Side-chain choices for a nanobody against a Mycolicibacterium DUF7572 protein

A tryptophan in a loop is the landmark of this site on the target, a DUF7572 family protein from Mycolicibacterium. The starting nanobody sets two CDR3 tyrosines against it, while CDR1 and CDR2 lie along a strand of alternating acidic and aromatic residues and the loop that follows. Every structure and binding effect here is computed, not measured.

Target sequence: EFMAKATERTDVDLSGWAPGTRMFSTDDDQHFVVDADLEDYGHLRVVRRSTVILYCTETAGVTDLIPDFEFDPGTSHEEAVRLAGFTLGA

Starting nanobody: EVQLVESGGGVVQPGRSLRLSCAASGFTFSYITMHWVRQAPGKGLEWIGNIYISGSTEYNPSLKSLVTISRDDSTNTLYLQMNSLRAEDTAIYYCARRGYTYGPDPYLEPYFASWGKGTLVTVSS

Structure prediction before any mutation:
Amino acid sequence: EFMAKATERTDVDLSGWAPGTRMFSTDDDQHFVVDADLEDYGHLRVVRRSTVILYCTETAGVTDLIPDFEFDPGTSHEEAVRLAGFTLGA
Amino acid sequence: EVQLVESGGGVVQPGRSLRLSCAASGFTFSYITMHWVRQAPGKGLEWIGNIYISGSTEYNPSLKSLVTISRDDSTNTLYLQMNSLRAEDTAIYYCARRGYTYGPDPYLEPYFASWGKGTLVTVSS
């Protein structure tokens, strides 16, 4: 089976999400946000959070805050999308 | 519905080892970081450690030498191996999955969105 293509959304208000959250929509009408650590500013007990994916509505709404995928810290947005089974579009 | 069912607890003598199991259902186990936590009588929750989907683990530094977390994605089962058990390890042991916290503060304490009823381990001579 071909994997659905996910294309980043830059037209949706994500101000309620953690900084560094990006949103994607697929050509089969799924939507999800990806939160990945923006940057490690130091090495003195910086808490690294997992990279997570949550399925959402087309306006980035969710009904709960339970991640649908939870990857190792340091996983990039792009790698997370691919690991979740999507191809990245332009 | 999400279900997490712990097993393998019981009464053990100090110095012995014990392996706990957690059977998971109602979600795609292989996509989710899993945690073990415990609560000793009269105490708050203590995080034991977690295992990522890669199989990489992180442990509470105070317990790191005594515990090993593993997972079997083919059977949706999480394990906690505990060695050299001490009386202070008497507790209810829970497997859990975390919720996601909104906001700009990456240091907020995680909360556990799903967890089981726990399995009691009593370390007694």
């Amino acid at each position: 089976e071909f994997m659905a293509k996910a294309t980043e959304r830059t037209d949706v208000d994500l101000s309620g999400w953690a900084p560094g959250t990006r949103m994607f929509s697929t050509d089969d009408d799924q939507h999800f946000v990806v939160d990945a650590d923006l940057e490690d500013y130091g090495h003195l007990r910086v808490v690294r959070r997992s990279t997570v994916i949550l399925y959402c509505t087309e306006t980035a709404g969710v009904t709960d805050l339970i991640p649908d995928f939870e990857f190792d810290p340091g996983t990039s947005h792009e790698e997370a999308v691919r690991l979740a089974g999507f191809t990245l579009g332009a | 519905e999400v279900q997490l069912v712990e097993s393998g607890g019981g009464v053990v003598q100090p110095g012995r080892s014990l392996r706990l199991s957690c059977a998971a259902s109602g979600f795609t186990f292989s996509y989710i970081t899993m945690h073990w936590v415990r609560q000793a009588p009269g105490k708050g929750l203590e995080w034991i450690g977690n295992i990522y989907i890669s199989g990489s683990t992180e442990y509470n530094p105070s317990l790191k030498s005594l515990v090993t977390i593993s997972r079997d994605d083919s059977t949706n089962t999480l394990y906690l191996q505990m060695n050299s058990l001490r009386a202070e390890d008497t507790a209810i042991y829970y497997c859990a999955r975390r919720g996601y916290t909104y906001g700009p503060d990456p240091y907020l304490e995680p909360y556990f969105a799903s967890w089981g009823k726990g399995t009691l381990v009593t370390v007694s001579s």

Each variant is compared with the parent sequence it comes from, meaning the best design so far. All edits are in the binder.

The first variant combines G99N and Y100I in CDR3. Gly99 only grazes the target, whereas Tyr100 rests against the target's Trp17, Asp35, Val52, Leu54, Leu65 and Pro67, hydrogen-bonds to Asp35 and pairs backbones with Leu65. Predicted affinity decreases, and no reliable pose emerges. Isoleucine probably cannot replace the ring and hydroxyl, though asparagine could also strain the loop.

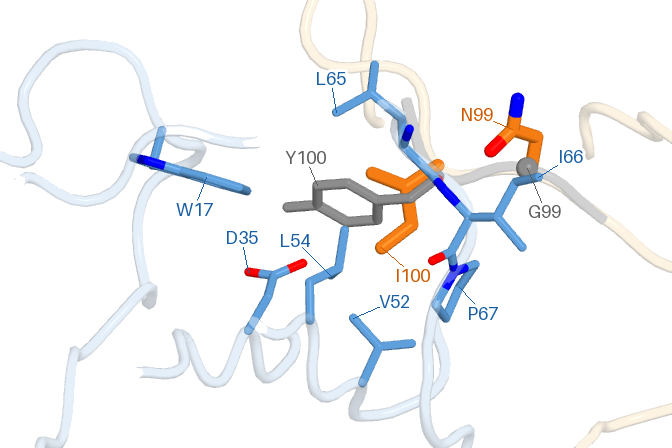
Y100I and G99N, with old side chains gray and new ones orange, among target residues in blue, including Trp17, Asp35, Leu65 and Pro67. In every panel, a dashed line is a polar contact in that particular model; the text goes by what most predictions agree on, which may be fewer bonds.

In CDR2, Y52R and S54I replace a tyrosine lying against the target's Asp72 and Pro73 and a serine hydrogen-bonded to that aspartate. The modelled interface deteriorates. The binder cannot be placed with confidence, plausibly because it gives up both a ring suited to proline and a small hydrogen-bond donor.

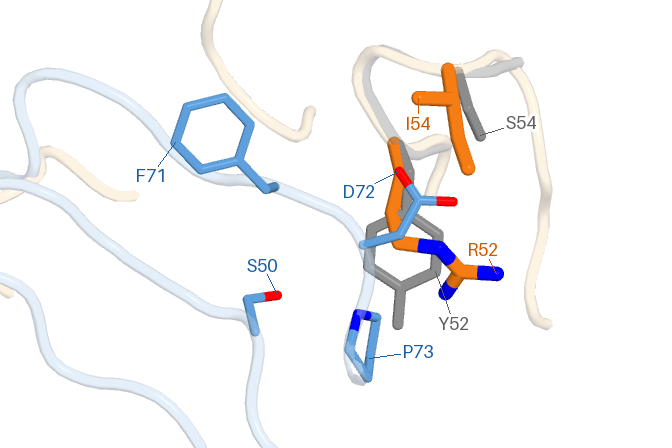
Y52R and S54I laid onto the parent's pose, near the target's Phe71, Asp72 and Pro73.

Y52L with G99L changes the same tyrosine and the glycine that skims the target's Leu65 and Pro67. This pair decreases predicted affinity and leaves the pose uncertain. Leucine may be a poor substitute for a flat ring, or position 99 may have no room for it.

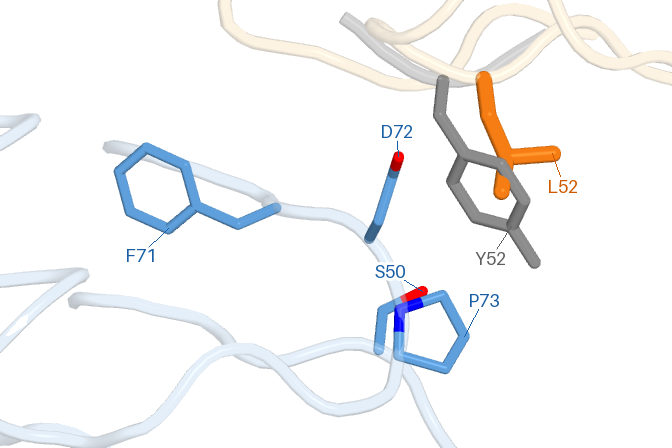
Y52L beside the target's Phe71, Asp72 and Pro73.

Next come Y31F and Y100K. Tyr31 in CDR1 leans on the target's Phe69 and pairs backbones with Glu70, while Tyr100 covers the patch around the target's Val52. The modelled interface deteriorates, with no dependable pose to inspect. A charge on that largely nonpolar patch seems costlier than a lost hydroxyl at 31, but the edits are not separated.

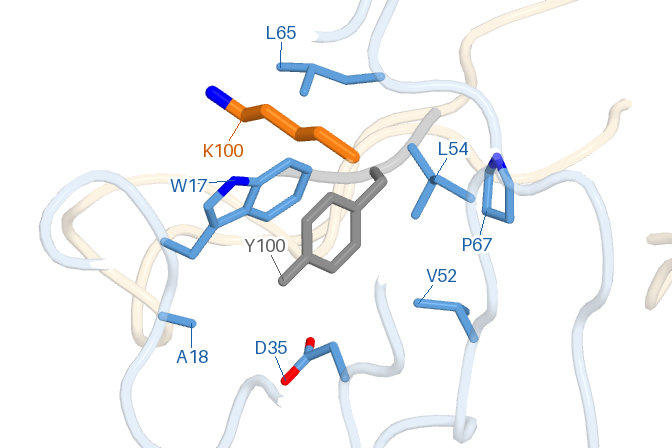
Y100K among the target's Trp17, Asp35, Val52 and Leu65.

I53S shortens a CDR2 residue touching the target's Phe71, and Y102F takes the hydroxyl from a CDR3 ring touching the target's Trp17 and Leu65. Predicted affinity decreases. The placement is unresolved, so lost nonpolar contact with Phe71 is only one possible cause.

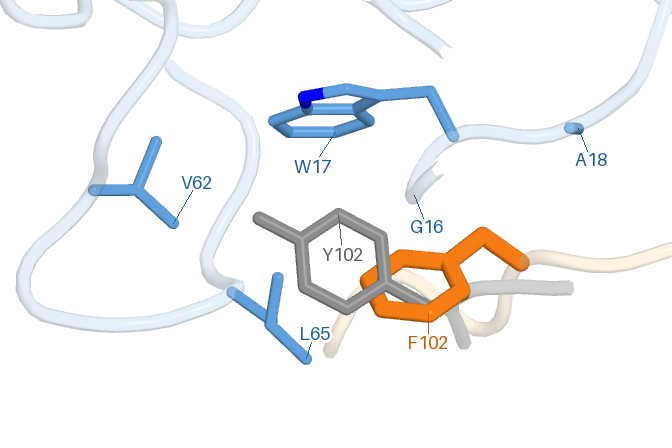
Y102F near the target's Gly16, Trp17 and Leu65.

I32R and Y52D put charges in place of Ile32, which brushes the target from Pro67 to Glu70, and the ring on the target's Asp72 and Pro73. The result is a decrease in predicted affinity, without a trustworthy pose. The new aspartate might be repelled by Asp72, and arginine might crowd the strand.

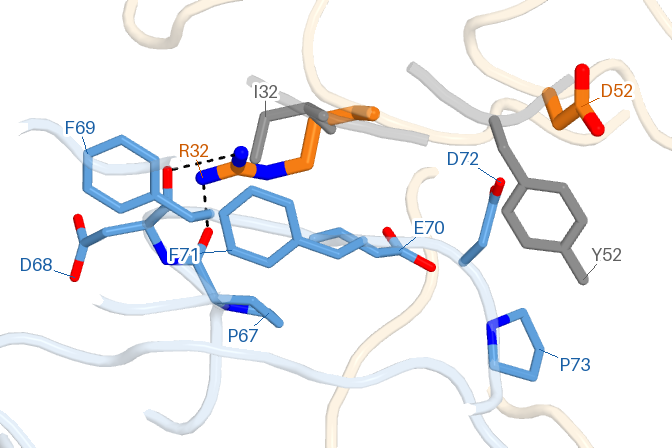
I32R and Y52D along the target stretch from Pro67 to Pro73.

Y52K swaps that ring for lysine, alongside Y111L at a CDR3 residue in faint contact with the target's Leu65. The modelled interface deteriorates and no clear pose forms. Positive, negative and aliphatic replacements at 52 all fare poorly, which suggests that the ring matters, although each comes with a second edit.

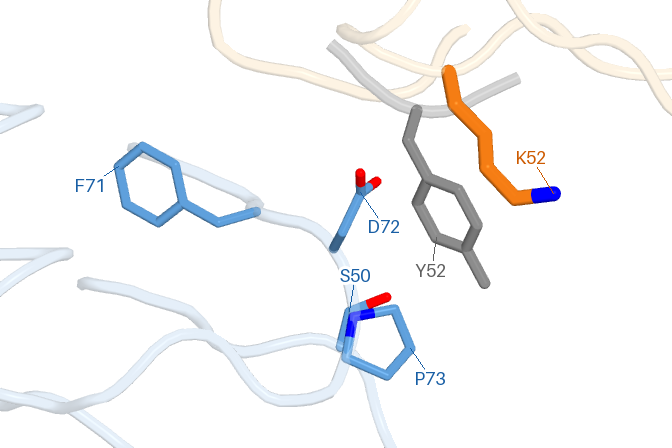
Y52K next to the target's Asp72 and Pro73.

Y31T and P104S replace the ring on the target's Phe69 and a CDR3 proline that just reaches the target's Pro19. Predicted affinity is essentially unchanged, and the parent sequence stays. Thr31 keeps the old contacts and hydrogen-bonds to the target's Asp68 backbone, while Ser104 finds no lasting partner. The binder's Tyr102 gains a bond to the target's Gly16 backbone as its Arg97 loses one to the target's Pro67, so gains and losses may cancel.

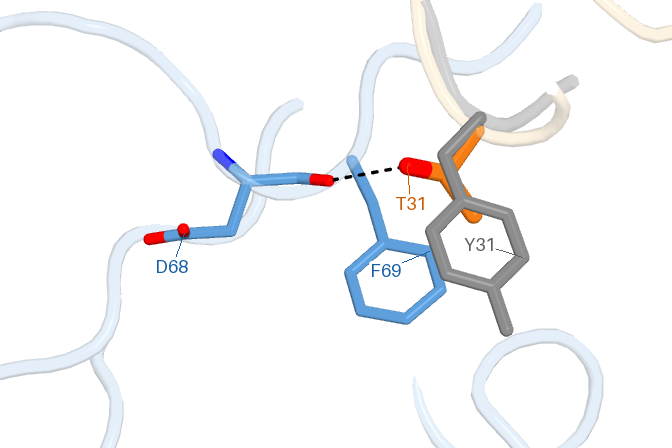
Y31T beside the target's Asp68 and Phe69.

Y31R and Y102R substitute arginine for two tyrosines, one on the target's Phe69 and the other on its Trp17 and Leu65. Predicted affinity increases, and both edits enter the parent sequence. The arginines keep the same partners, so the contacts do not explain the gain. Their long side chains can pack while adding positive charge near an acidic target, which may help.

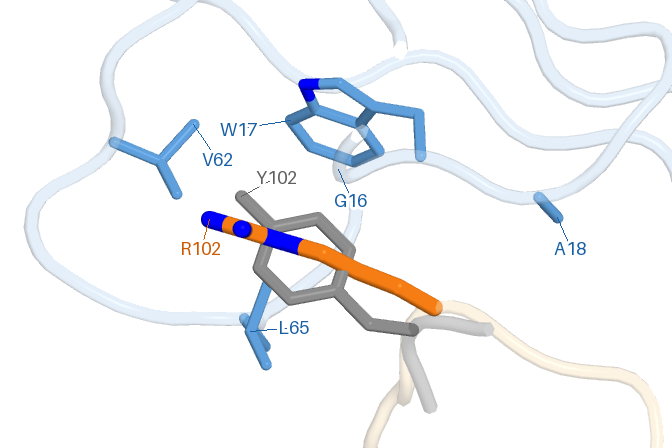
Y102R by the target's Gly16, Trp17 and Leu65.

S56G and P106G introduce glycines at a CDR2 serine that grazes the target's Asp72 and a CDR3 proline with no persistent contact. The modelled interface improves greatly, and this variant becomes the parent sequence. The pose shifts, and Gly106 makes a backbone hydrogen bond with the target's Ala18. The binder's Tyr107 also settles against Ala18, and its Arg102 bonds to the target's Gly16 backbone. The binder's Tyr100 leaves the target's Trp17 and trades its bond with Asp35 for one with Glu70, which loses its packing with the binder's Ile32. Unlike proline, glycine has a backbone NH and bends freely, which probably lets the two loops meet, though S56G may contribute.

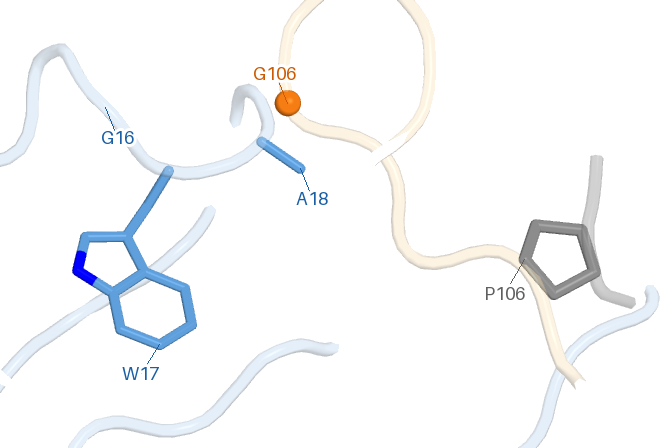
P106G, with the old binder laid onto the new pose, near the target's Gly16, Trp17 and Ala18.

T101M and D105F alter CDR3 residues at the fringe, the first near the target's Leu65 and the second near its Trp17, Ala18 and Pro19. Predicted affinity decreases. Both new side chains remain marginal, although the binder's Thr33 gains a bond to the target's Glu70 backbone. The contacts offer no clear cause, but the added nonpolar bulk seems to find nothing to cover.

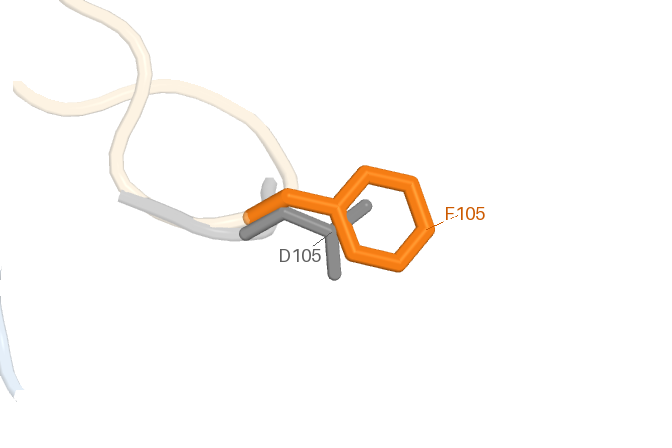
D105F, with no target residue close enough to be drawn.

R102P removes the arginine on the target's Gly16, Trp17 and Leu65. Its partner, Y107T, removes a ring that lies against the target's Ala18, Pro19 and Arg45 and hydrogen-bonds to the last. The modelled interface deteriorates sharply. Pro102 retains only Leu65, and Thr107 hardly reaches Ala18 and Pro19, so both edits likely loosen the hold on the tryptophan loop.

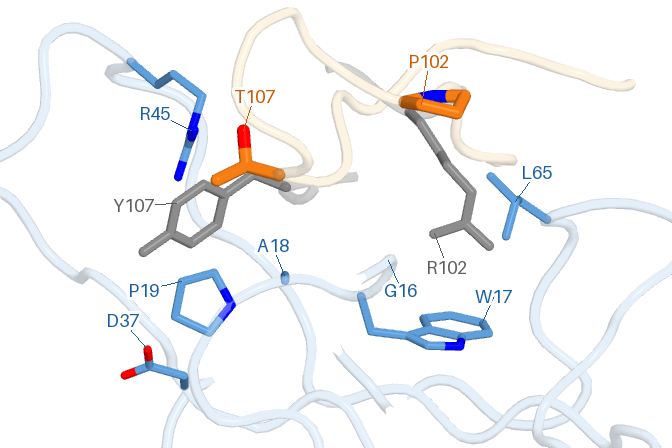
Y107T and R102P with the target's Trp17, Ala18, Pro19, Arg45 and Leu65.

Y100F deletes the hydroxyl bonded to the target's Glu70, and R102G strips the side chain from beside the target's Trp17 and Leu65. A large decrease in predicted affinity follows. Phe100 keeps its packing and backbone bond but loses Glu70, and Gly102 merely skims Leu65. The binder's Arg98 picks up a salt bridge with the target's Glu70 and a hydrogen bond to Ser50, apparently too little to compensate.

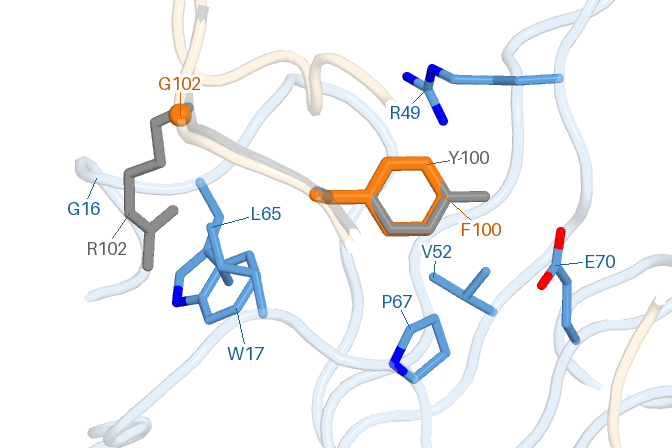
Y100F and R102G among the target's Trp17, Val52, Leu65 and Glu70.

R31W and S54F place aromatics where arginine meets the target's Phe69 and serine bonds to the target's Asp72. Predicted affinity decreases steeply. Trp31 preserves the arginine's contacts, whereas Phe54 gives up Asp72 for the target's Leu83, and the binder's Tyr107 gains contact with the target's Tyr41. Since position 31 accepts quite different side chains, the edit at 54 is the likelier cause.

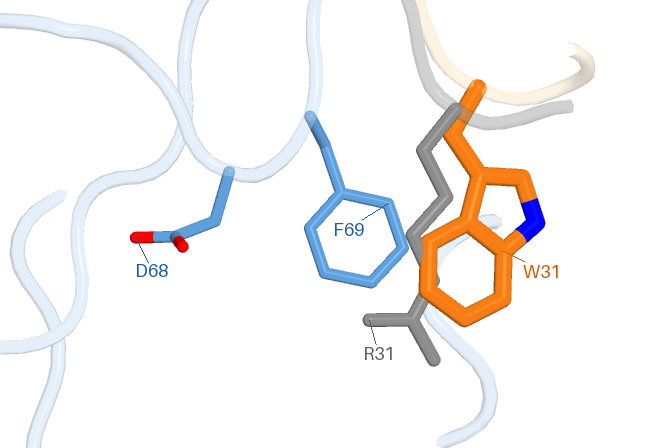
R31W beside the target's Asp68 and Phe69.

R102Y restores tyrosine at the contact with the target's Gly16, Trp17 and Leu65, while G106F replaces the glycine paired with the target's Ala18. The modelled interface deteriorates markedly. Tyr102 holds Gly16 and Leu65 but not Trp17, and Phe106 has no stable contact. The binder's Tyr107 leaves the target's Ala18 and Pro19, and its Leu108 leaves Leu65, though its Ala113 meets the target's Ile66. A bulky residue at 106 may prevent the bend that glycine allows.

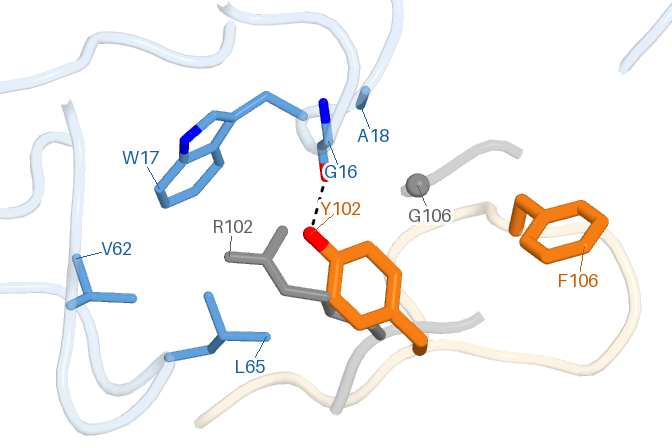
R102Y and G106F near the target's Gly16, Trp17, Ala18 and Leu65.

Y52R and S54R put arginines at both CDR2 positions that engage the target's Asp72. Predicted affinity decreases greatly, and no convincing pose remains. Opposite charge alone seems unable to replace the fit of a ring and a small hydroxyl.

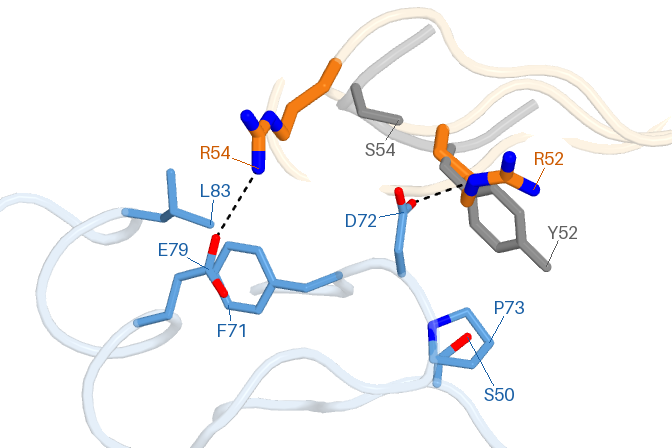
Y52R and S54R near the target's Asp72, Pro73, Glu79 and Leu83.

I53N and T101I change the isoleucine on the target's Phe71 and the threonine grazing the target's Leu65. Here the modelled interface deteriorates. Asn53 exchanges its packing for a bond to the target's Glu70 backbone, the binder's Ile32 gains contact with Glu70, and Ile101 stays peripheral. As with serine, a polar residue at 53 appears a poor match for the phenyl ring.

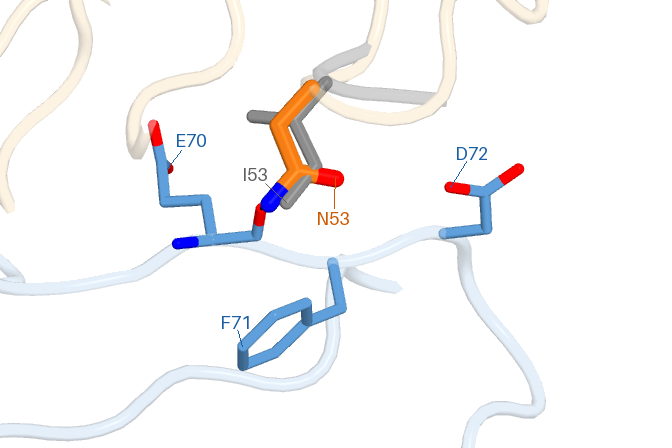
I53N by the target's Glu70, Phe71 and Asp72.

I32V and T33S each trim a carbon from CDR1, where the old residues touch the target's Phe69 and Glu70 respectively. Together they decrease predicted affinity. Val32 now touches Glu70, Ser33 hydrogen-bonds to it, and the binder's Arg98 engages the target's Ser50 and Glu70. Close packing here may be worth more than extra polar bonds, which must compete with water.

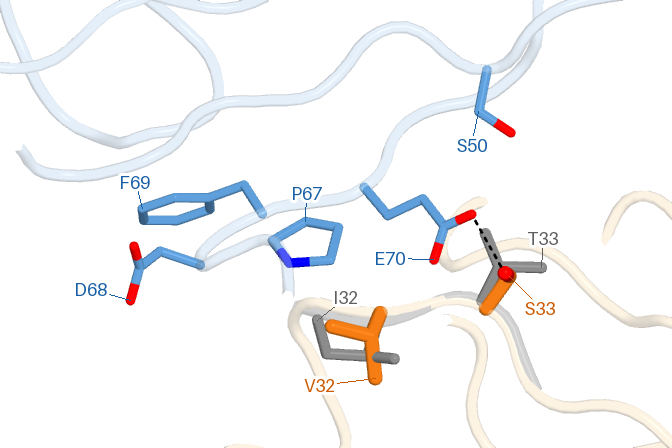
I32V and T33S along the target's Asp68, Phe69 and Glu70.

Y107W and L108M replace the tyrosine on the target's Ala18, Pro19 and Arg45 and the leucine on the target's Asp35 and Leu65. The modelled interface deteriorates. Trp107 moves to the target's Tyr41 and Arg49, Met108 keeps only Leu65, and the binder's Tyr100 loses its bond to the target's Glu70. The larger ring probably does not fit where tyrosine sits.

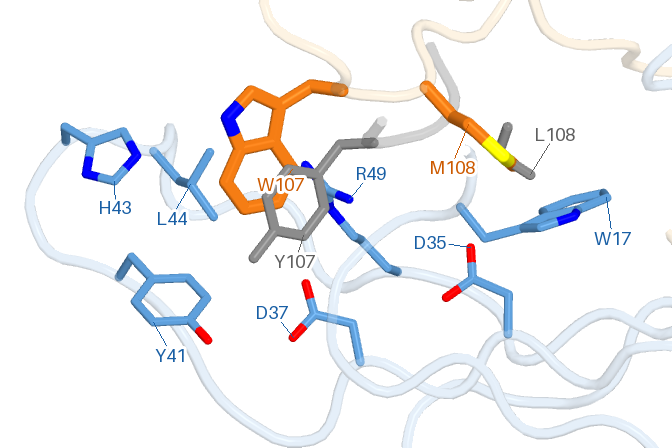
Y107W and L108M with the target's Trp17, Asp35, Tyr41 and Arg49.

The best design overall carries Y31R, S56G, Y102R and P106G. Its predicted affinity is far above that of the start, and its interface is modelled with moderate confidence.

Final nanobody: EVQLVESGGGVVQPGRSLRLSCAASGFTFSRITMHWVRQAPGKGLEWIGNIYISGGTEYNPSLKSLVTISRDDSTNTLYLQMNSLRAEDTAIYYCARRGYTRGPDGYLEPYFASWGKGTLVTVSS

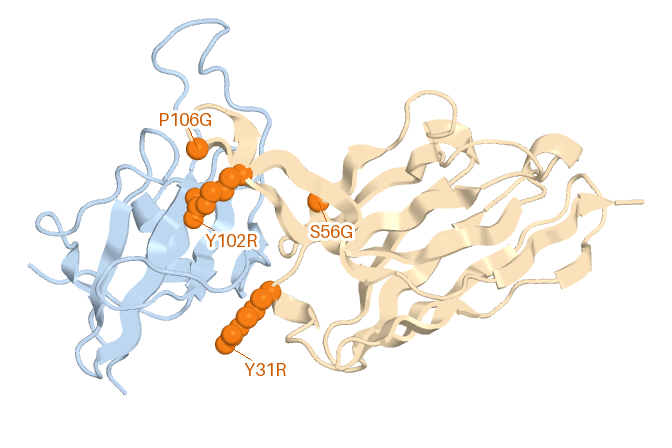
The whole final complex, with the target pale blue, the binder pale orange and the side chains that differ from the start as orange spheres.

Because the edits come in pairs, preferences at single positions are inferences. Along the target's strand, the predictions favor a backbone bond from binder position 31 to Glu70, with some freedom of side chain, and snug packing from the binder's Ile32, Thr33 and Ile53. At the target's Asp72 and Pro73, they favor a tyrosine ring at 52 and a small hydrogen-bond donor at 54.

In CDR3, they favor tyrosine at 100, covering the target's Val52 and Pro67 and bonding to Glu70, with the binder's Arg97 holding the Pro67 backbone. The tryptophan loop and its surroundings are best met by arginine at 102, glycine at 106, tyrosine at 107 and leucine at 108. The predictions argue against charges at 52, polar residues at 53, bulk at 54, 99 or 106, proline or glycine at 102, and extra nonpolar bulk at fringe positions such as 101 and 105.